# Side-chain changes in a minibinder against a fungal CFEM protein

The target was a CFEM domain-containing protein from the fungal group Hypocreomycetidae, and the sequence used may represent only one domain of it. Its binding site lay across two helical segments and the loop between them.

Target sequence: MHFTAAIVAFCAIAVSAQDLSNLPMCAQPCFKEKFSLSGCKDQSDYACLCQSKDYLNAVTDCVMGDCPIPDALATRQWAADKCKAAGHPI

Starting minibinder, 82 residues: SFEKVFDKYVEKLKNASKEERKKIIDEMVDYFVDEYADALGGDLEEKKKKLKKKMNENIDDYLKLDMKKARKKFKKQMLNLQ

Computed backbone of the complex, before any changes:
């Protein structure tokens, strides 16, 4: 069993799984459902997403309605960290 | 729960004189910032100061809203502290 094939699969799975697993469960639908407002090609294109005010406002409103306060605050911090890392601080 | 405590403070503010409002807002802000301190992070004393200022400026607007809208306005102001 060669390590090379496992590395390729691990890198693809780990990137996707980490992004999804770091959000509170109540917030995940908000990002998915509002994505069409972003005008972006990909849900992982944070540089594009973080510059879409309509998307960010819609997600914020959704999270405030659907999440308890600790989860809404954690979601805001997660988004702020992602946007800062993408070079577009919110 | 957030709703029970928030609604209690809003009712207290509705029944308070204008002179008593600052003290009640200070207590309310201290309570919620401390309650959510781990999720808020950062300089909590600065965040308390900002939220107290914002609430004192907006208190008449808060008291005109129905309770559901008032809760949402406060949640938004909490999110804006981050």
């Amino acid at each position: 069993m060669h390590f090379t094939a496992a590395i390729v699969a691990f890198c693809a799975i780990a990137v996707s799984a980490q992004d999804l697993s770091n959000l509170p469960m109540c917030a995940q639908p908000c990002f998915k459902e509002k994505f069409s407002l972003s005008g972006c090609k990909d849900q992982s294109d944070y540089a594009c997403l973080c510059q879409s005010k309509d998307y960010l406002n819609a997600v914020t409103d959704c999270v405030m309605g659907d999440c308890p306060i600790p989860d809404a605050l954690a979601t805001r911090q997660w988004a702020a960290d992602k946007c800062k890392a993408a070079g577009h601080p919110i | 729960s957030f709703e029970k405590v928030f609604d209690k403070y809003v009712e207290k503010l509705k029944n308070a004189s204008k002179e008593e409002r600052k003290k009640i807002i200070d207590e309310m802000v201290d309570y919620f910032v401390d309650e959510y301190a781990d999720a808020l992070g950062g300089d909590l004393e600065e965040k308390k100061k900002k939220l107290k200022k914002k609430m004192n400026e907006n208190i008449d607007d808060y008291l005109k809203l129905d309770m559901k809208k008032a809760r949402k306005k406060f949640k938004k102001q909490m999110l804006n502290l981050q």

The site combined the nonpolar target residues Met64, Ile69, Pro70, Ala72 and Leu73 with the polar or charged Thr60, Asp61, Arg76 and Gln77. The binder met it with its first, second and fourth helices and its C-terminal residue. All structures and binding outcomes described here were computed, and none was measured.

## Candidate 1: Y36M + K75R + L79M

The combination Y36M + K75R + L79M was predicted to be damaging relative to the starting design. Binder Tyr36 had covered target Ile69, Pro70 and Leu73, Lys75 had rested on target Ile69, and Leu79 had sat among target Met64, Ala72, Leu73 and Arg76. The candidate could not be placed reliably on the target, and no single change could be blamed.

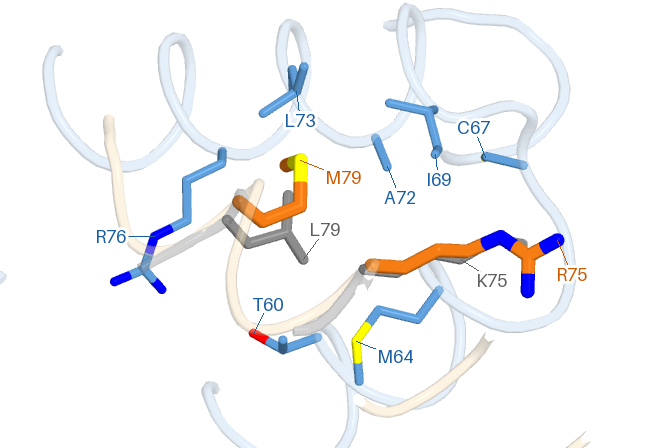
L79M and K75R overlaid on the earlier pose near target Met64, Ile69 and Leu73, with old side chains gray, new ones orange and target residues blue. Only one of the repeated predictions is pictured each time, with dashes for its possible hydrogen bonds; the description keeps to bonds found in a majority of the models.

## Candidate 2: F2E + K75P

F2E + K75P was also predicted to be damaging. Binder Phe2, in helix 1, and Lys75, in helix 4, had both leaned on target Ile69. No dependable complex emerged, although proline, which lacks a backbone hydrogen-bond donor, may have distorted helix 4.

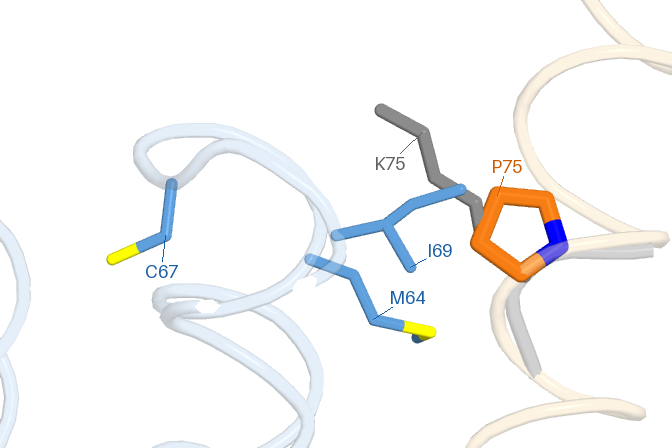
K75P overlaid on the earlier pose beside target Met64, Cys67 and Ile69.

## Candidate 3: A39Q + K72P + K76V

The prediction for A39Q + K72P + K76V was damaging. Binder Ala39 had touched target Leu73, Lys72 had grazed target Asp61 and Met64, and Lys76 had lain against that methionine. The new binding geometry was uncertain. Proline and valine both suit helices less well than lysine, so helix 4 may have suffered.

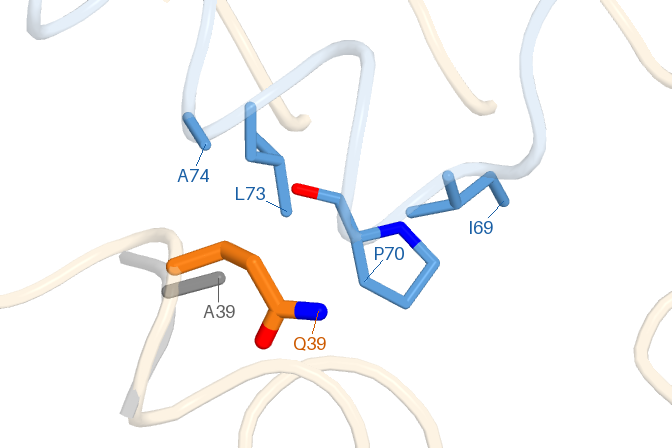
A39Q overlaid on the earlier pose near target Pro70 and Leu73.

## Candidate 4: F2V + K75E

Together, F2V + K75E were predicted to be damaging. Both replaced binder residues that had contacted target Ile69, and no trustworthy arrangement was found afterward. Valine offered less nonpolar surface and glutamate reversed a charge, but their effects could not be separated.

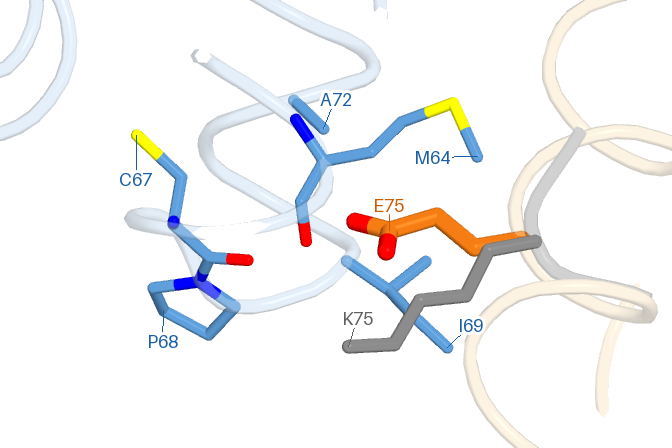
K75E with target Met64, Cys67 and Ile69.

## Candidate 5: A39V + K75Y + L79Y

A39V + K75Y + L79Y was predicted to be damaging, leaving the starting sequence as the working design. All three changes enlarged binder side chains facing the target patch of Met64, Ile69 and Leu73. Crowding was a plausible cause, though there was no reliable complex to confirm it.

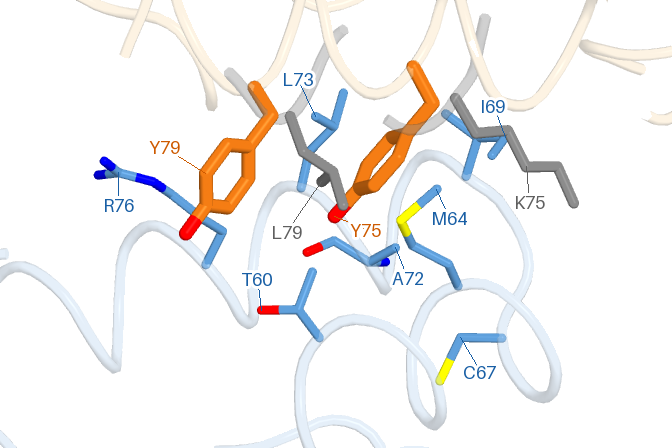
L79Y and K75Y with target Met64, Ile69, Leu73 and Arg76.

## Candidate 6: K69A + K76Y

K69A + K76Y, both in helix 4, was predicted to be advantageous and became the working design. Binder Lys76 had contacted only target Met64. Tyrosine kept that contact, reached target Thr60 and hydrogen-bonded to the backbone of Asp61. A ring tipped with a hydroxyl suited this boundary between nonpolar and polar surface and was the likelier contributor, although K69A, which made no lasting target contact, was not tested separately.

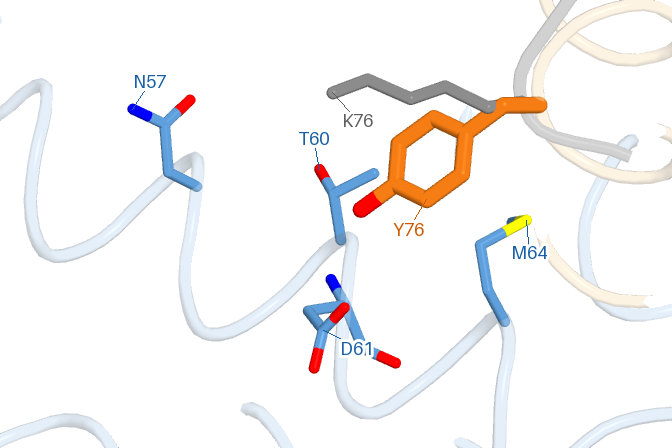
K76Y with target Thr60, Asp61 and Met64.

## Candidate 7: A39I + K75R + Q82M

Against the new working design, A39I + K75R + Q82M was predicted to be strongly damaging. Binder Ala39 had sat against target Pro70 and Leu73, while Lys75 and Gln82 had hydrogen-bonded to the target backbone at Met64 and Leu73, respectively. The candidate found no convincing placement, so preserving the positive charge at position 75 was not enough in this combination.

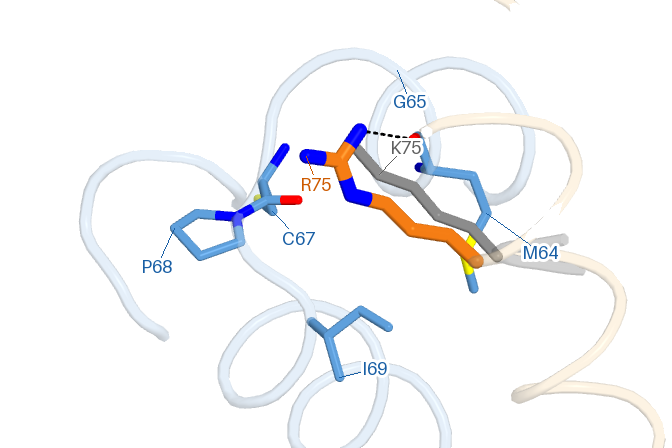
K75R with target Met64, Cys67 and Ile69.

## Candidate 8: K18P + L79V + Q82L

K18P + L79V + Q82L was predicted to be strongly advantageous, and all three changes were carried forward. Binder Val79 retained target Met64, Leu73 and Arg76 and added Ala72. Binder Leu82 gave up glutamine's backbone hydrogen bond but lay along target Leu73, Arg76 and now Gln77. Binder Lys72 also settled against target Asp61, while position 18 stayed off the interface. A closer nonpolar fit at the C-terminal end probably helped, though no change was isolated.

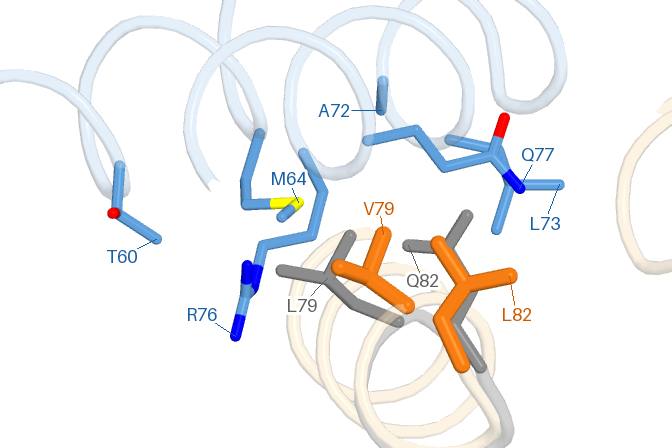
L79V and Q82L with target Met64, Ala72, Leu73, Arg76 and Gln77.

## Candidate 9: L40Y + K72L + Y76L

A strongly damaging effect was predicted for L40Y + K72L + Y76L. Binder position 40 kept its contact with target Leu73, but the leucines removed both the Lys72 salt bridge and the Tyr76 hydrogen bond to target Asp61. Binder Leu76 only skimmed target Thr60 and Met64. Depriving the aspartate of its polar partners was a likely cost.

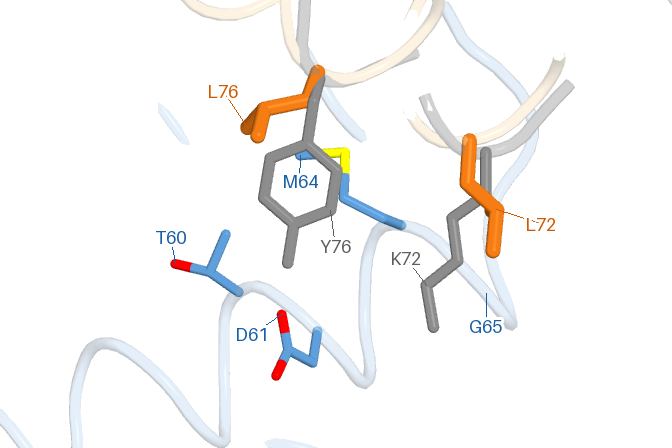
Y76L and K72L with target Thr60, Asp61 and Met64.

## Candidate 10: Y76T + M78F

Y76T + M78F was predicted to be tolerated, with about the same result as the working design, and was not retained. Binder Thr76 lost the hydrogen bond to target Asp61 and most of the contact with Thr60 and Met64. Binder Phe78, however, pressed against target Ile69 and Leu73, which methionine had scarcely reached. The gain may have offset the loss.

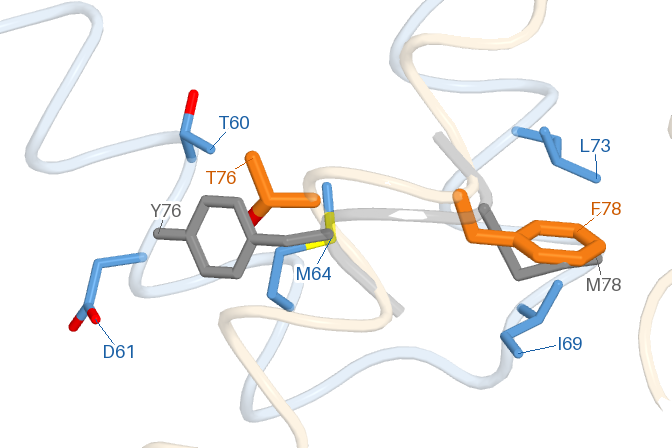
Y76T and M78F with target Asp61, Met64, Ile69 and Leu73.

## Candidate 11: E3D + K54Y

The pair E3D + K54Y was predicted to be strongly damaging. Neither binder position, in helices 1 and 3, contacted the target consistently before or after. Elsewhere, binder Tyr76 lost its hydrogen bond to target Asp61 and Leu82 lost its hold on target Leu73 and Arg76, although Val79 gained a backbone hydrogen bond to that arginine. The contacts did not reveal how these shifts arose.

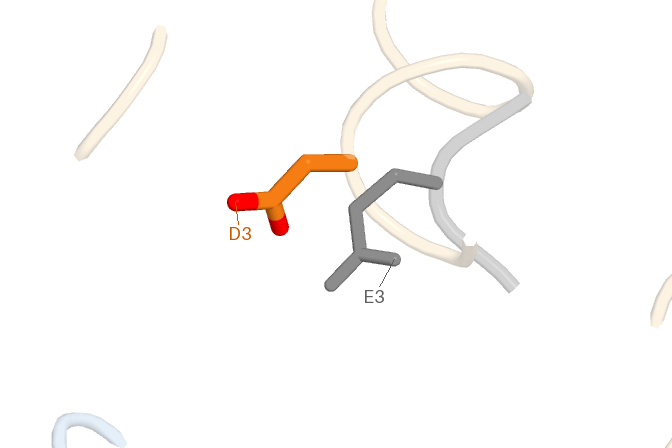
E3D, with no target residue near enough to be drawn.

## Candidate 12: F74Y + Y76S + L82E

F74Y + Y76S + L82E was predicted to be damaging. Binder position 74 lost its faint contact with target Ile69, and Ser76 kept only target Met64. Binder Glu82 merely brushed target Arg76, where leucine had also covered Leu73 and Gln77. These losses apparently outweighed a new contact between binder Ala39 and target Pro70.

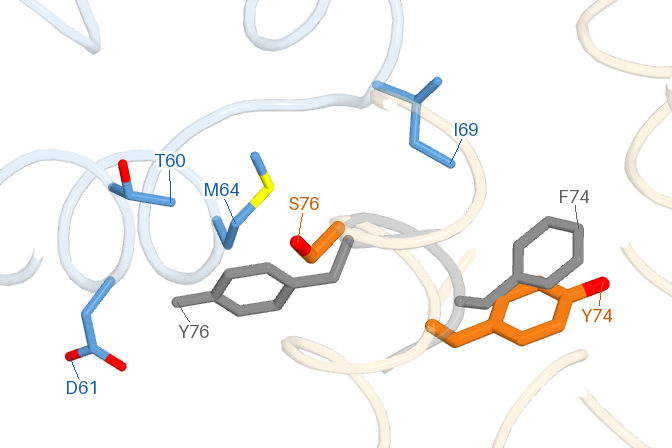
Y76S and F74Y with target Asp61, Met64 and Ile69.

## Candidate 13: F2D + V29A + K53D

The set F2D + V29A + K53D was predicted to be advantageous and became the working design. Binder Phe2 had rested on target Ile69, whereas Asp2 only grazed target Pro70. Binder Phe32 now met target Ile69, and Tyr36 gained target Leu73, suggesting that helix 2 had seated more closely. Binder positions 29 and 53 remained outside the interface but could have contributed indirectly.

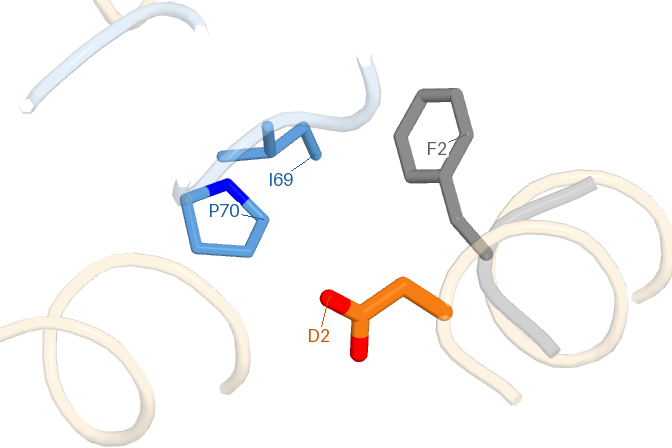
F2D with target Ile69 and Pro70.

## Candidate 14: F32R + A39V + Y76A

For F32R + A39V + Y76A, the prediction was strongly damaging. Binder Arg32 hardly reached target Ile69, which phenylalanine had covered. Binder Ala76 lost target Thr60 and Asp61 and kept only a trace of contact with Met64. Firmer packing of binder Val39 on target Leu73 seemingly could not compensate for the missing rings.

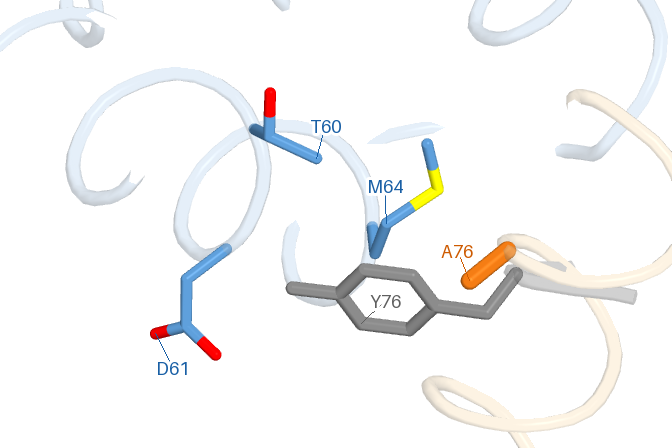
Y76A with target Thr60, Asp61 and Met64.

## Candidate 15: Y76F + V79F

Y76F + V79F was likewise predicted to be strongly damaging. Binder Phe76 still lay on target Thr60 and Met64 but had no hydroxyl for Asp61. Binder Phe79 reached target Thr60 and abandoned Ala72 and Leu73, as though too large for the space valine had filled. Either change could have been responsible.

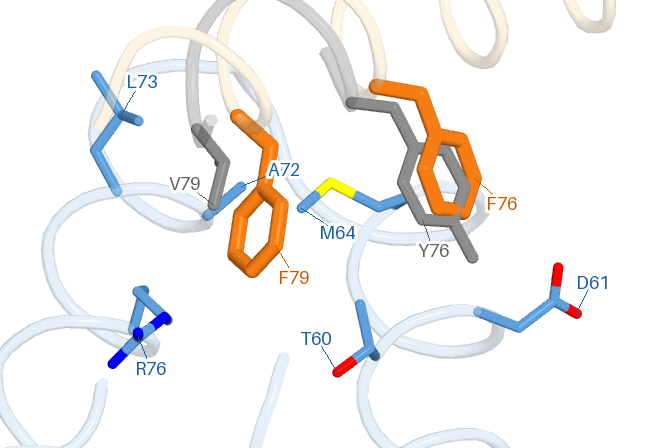
V79F and Y76F with target Thr60, Asp61, Ala72 and Leu73.

## Candidate 16: K23I + K54M + L65A

K23I + K54M + L65A was predicted to be tolerated but without clear benefit, so the working design stood. These binder positions, in helix 2, helix 3 and a loop, had no persistent target contact in either form, consistent with a neutral result.

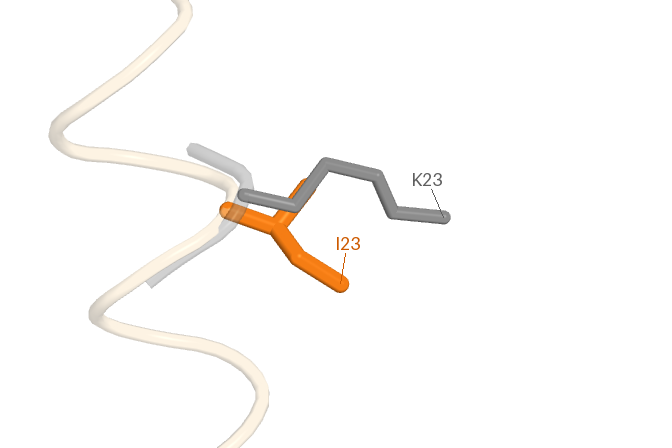
K23I, with no target residue within drawing range.

## Candidate 17: K72Q + K75D + V79I

The changes K72Q + K75D + V79I were predicted to be strongly damaging. Binder Lys72 had formed a salt bridge with target Asp61, Lys75 had hydrogen-bonded to the target backbone at Met64 and Cys67, and Val79 had occupied the nonpolar patch. The new pose was unreliable, but glutamine could not supply the charge, aspartate could not donate those bonds, and isoleucine added bulk.

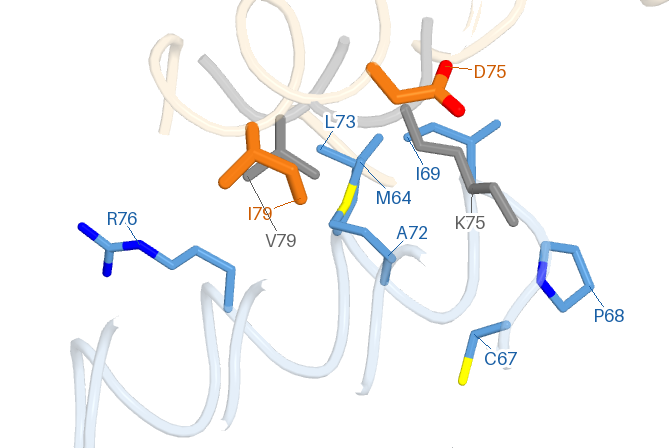
V79I and K75D with target Met64, Cys67, Ala72 and Leu73.

## Candidate 18: K72N + K75Y + L82Y

K72N + K75Y + L82Y was predicted to be strongly damaging as well. It removed the same binder lysines along with Leu82, which had lain against target Leu73 and Arg76. No well-defined complex resulted, so the loss of the lysines' polar contacts remained only a plausible explanation.

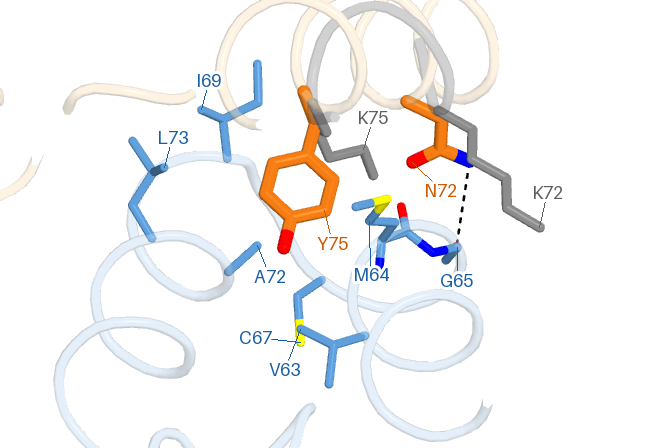
K75Y and K72N with target Met64, Gly65, Cys67 and Ile69.

## Candidate 19: K23I + M67P + Y76K

A damaging effect was predicted for K23I + M67P + Y76K. Binder Lys76 lost tyrosine's contacts with target Thr60 and Asp61 and only skimmed Met64, while binder Asp2 gained target Ile69. Binder positions 23 and 67 made no lasting contact. The missing tyrosine probably mattered, though proline in helix 4 may have added to the cost.

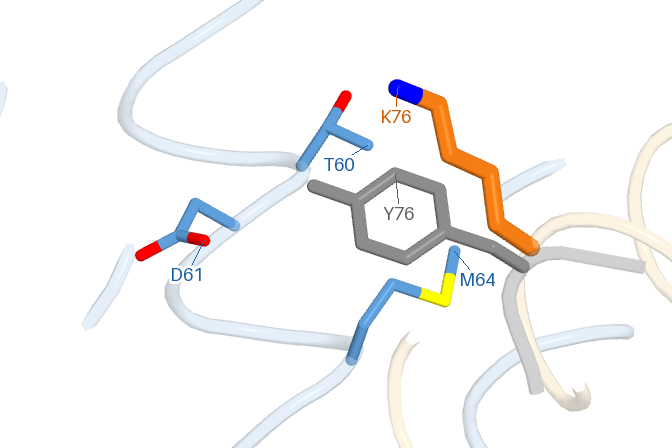
Y76K with target Thr60, Asp61 and Met64.

## The final design and the target's preferences

Candidate 13 was the best overall, combining K69A + K76Y, K18P + L79V + Q82L and F2D + V29A + K53D. It was predicted to be far better than the starting design, and its interface was modelled with confidence.

Final sequence: SDEKVFDKYVEKLKNASPEERKKIIDEMADYFVDEYADALGGDLEEKKKKLKDKMNENIDDYLKLDMKAARKKFKYQMVNLL

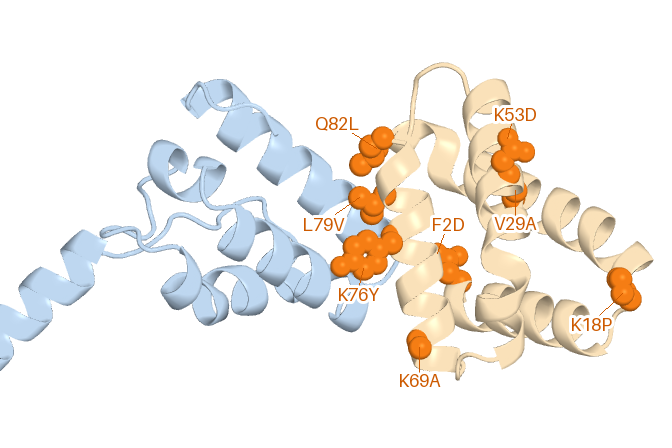
The final complex, with the target pale blue, the binder pale orange and side chains differing from the start as orange spheres.

The predictions favored an interface carried mainly by binder helix 4. Target Asp61 was best served by a positive side chain, Lys72, and a hydroxyl-bearing ring, Tyr76, which also covered target Thr60 and Met64. Binder Lys75 supplied hydrogen bonds to the target backbone at Met64 and Cys67. Around target Leu73 and Arg76, the favored binder residues were aliphatic: a compact Val79 and a terminal Leu82. The binder's aromatic Phe32, Tyr36 and Phe74 gathered around target Ile69, with Tyr36 extending over target Pro70 and Leu73.

The predictions disfavored candidates that replaced binder Lys72 or Lys75, put an aromatic ring at position 79 or an acid at 82, or introduced proline into helix 4. Loss of Tyr76 was tolerated only when threonine was paired with M78F. Because changes always came in groups, each preference remained an inference, and even positions away from the interface could not be assumed safe to change.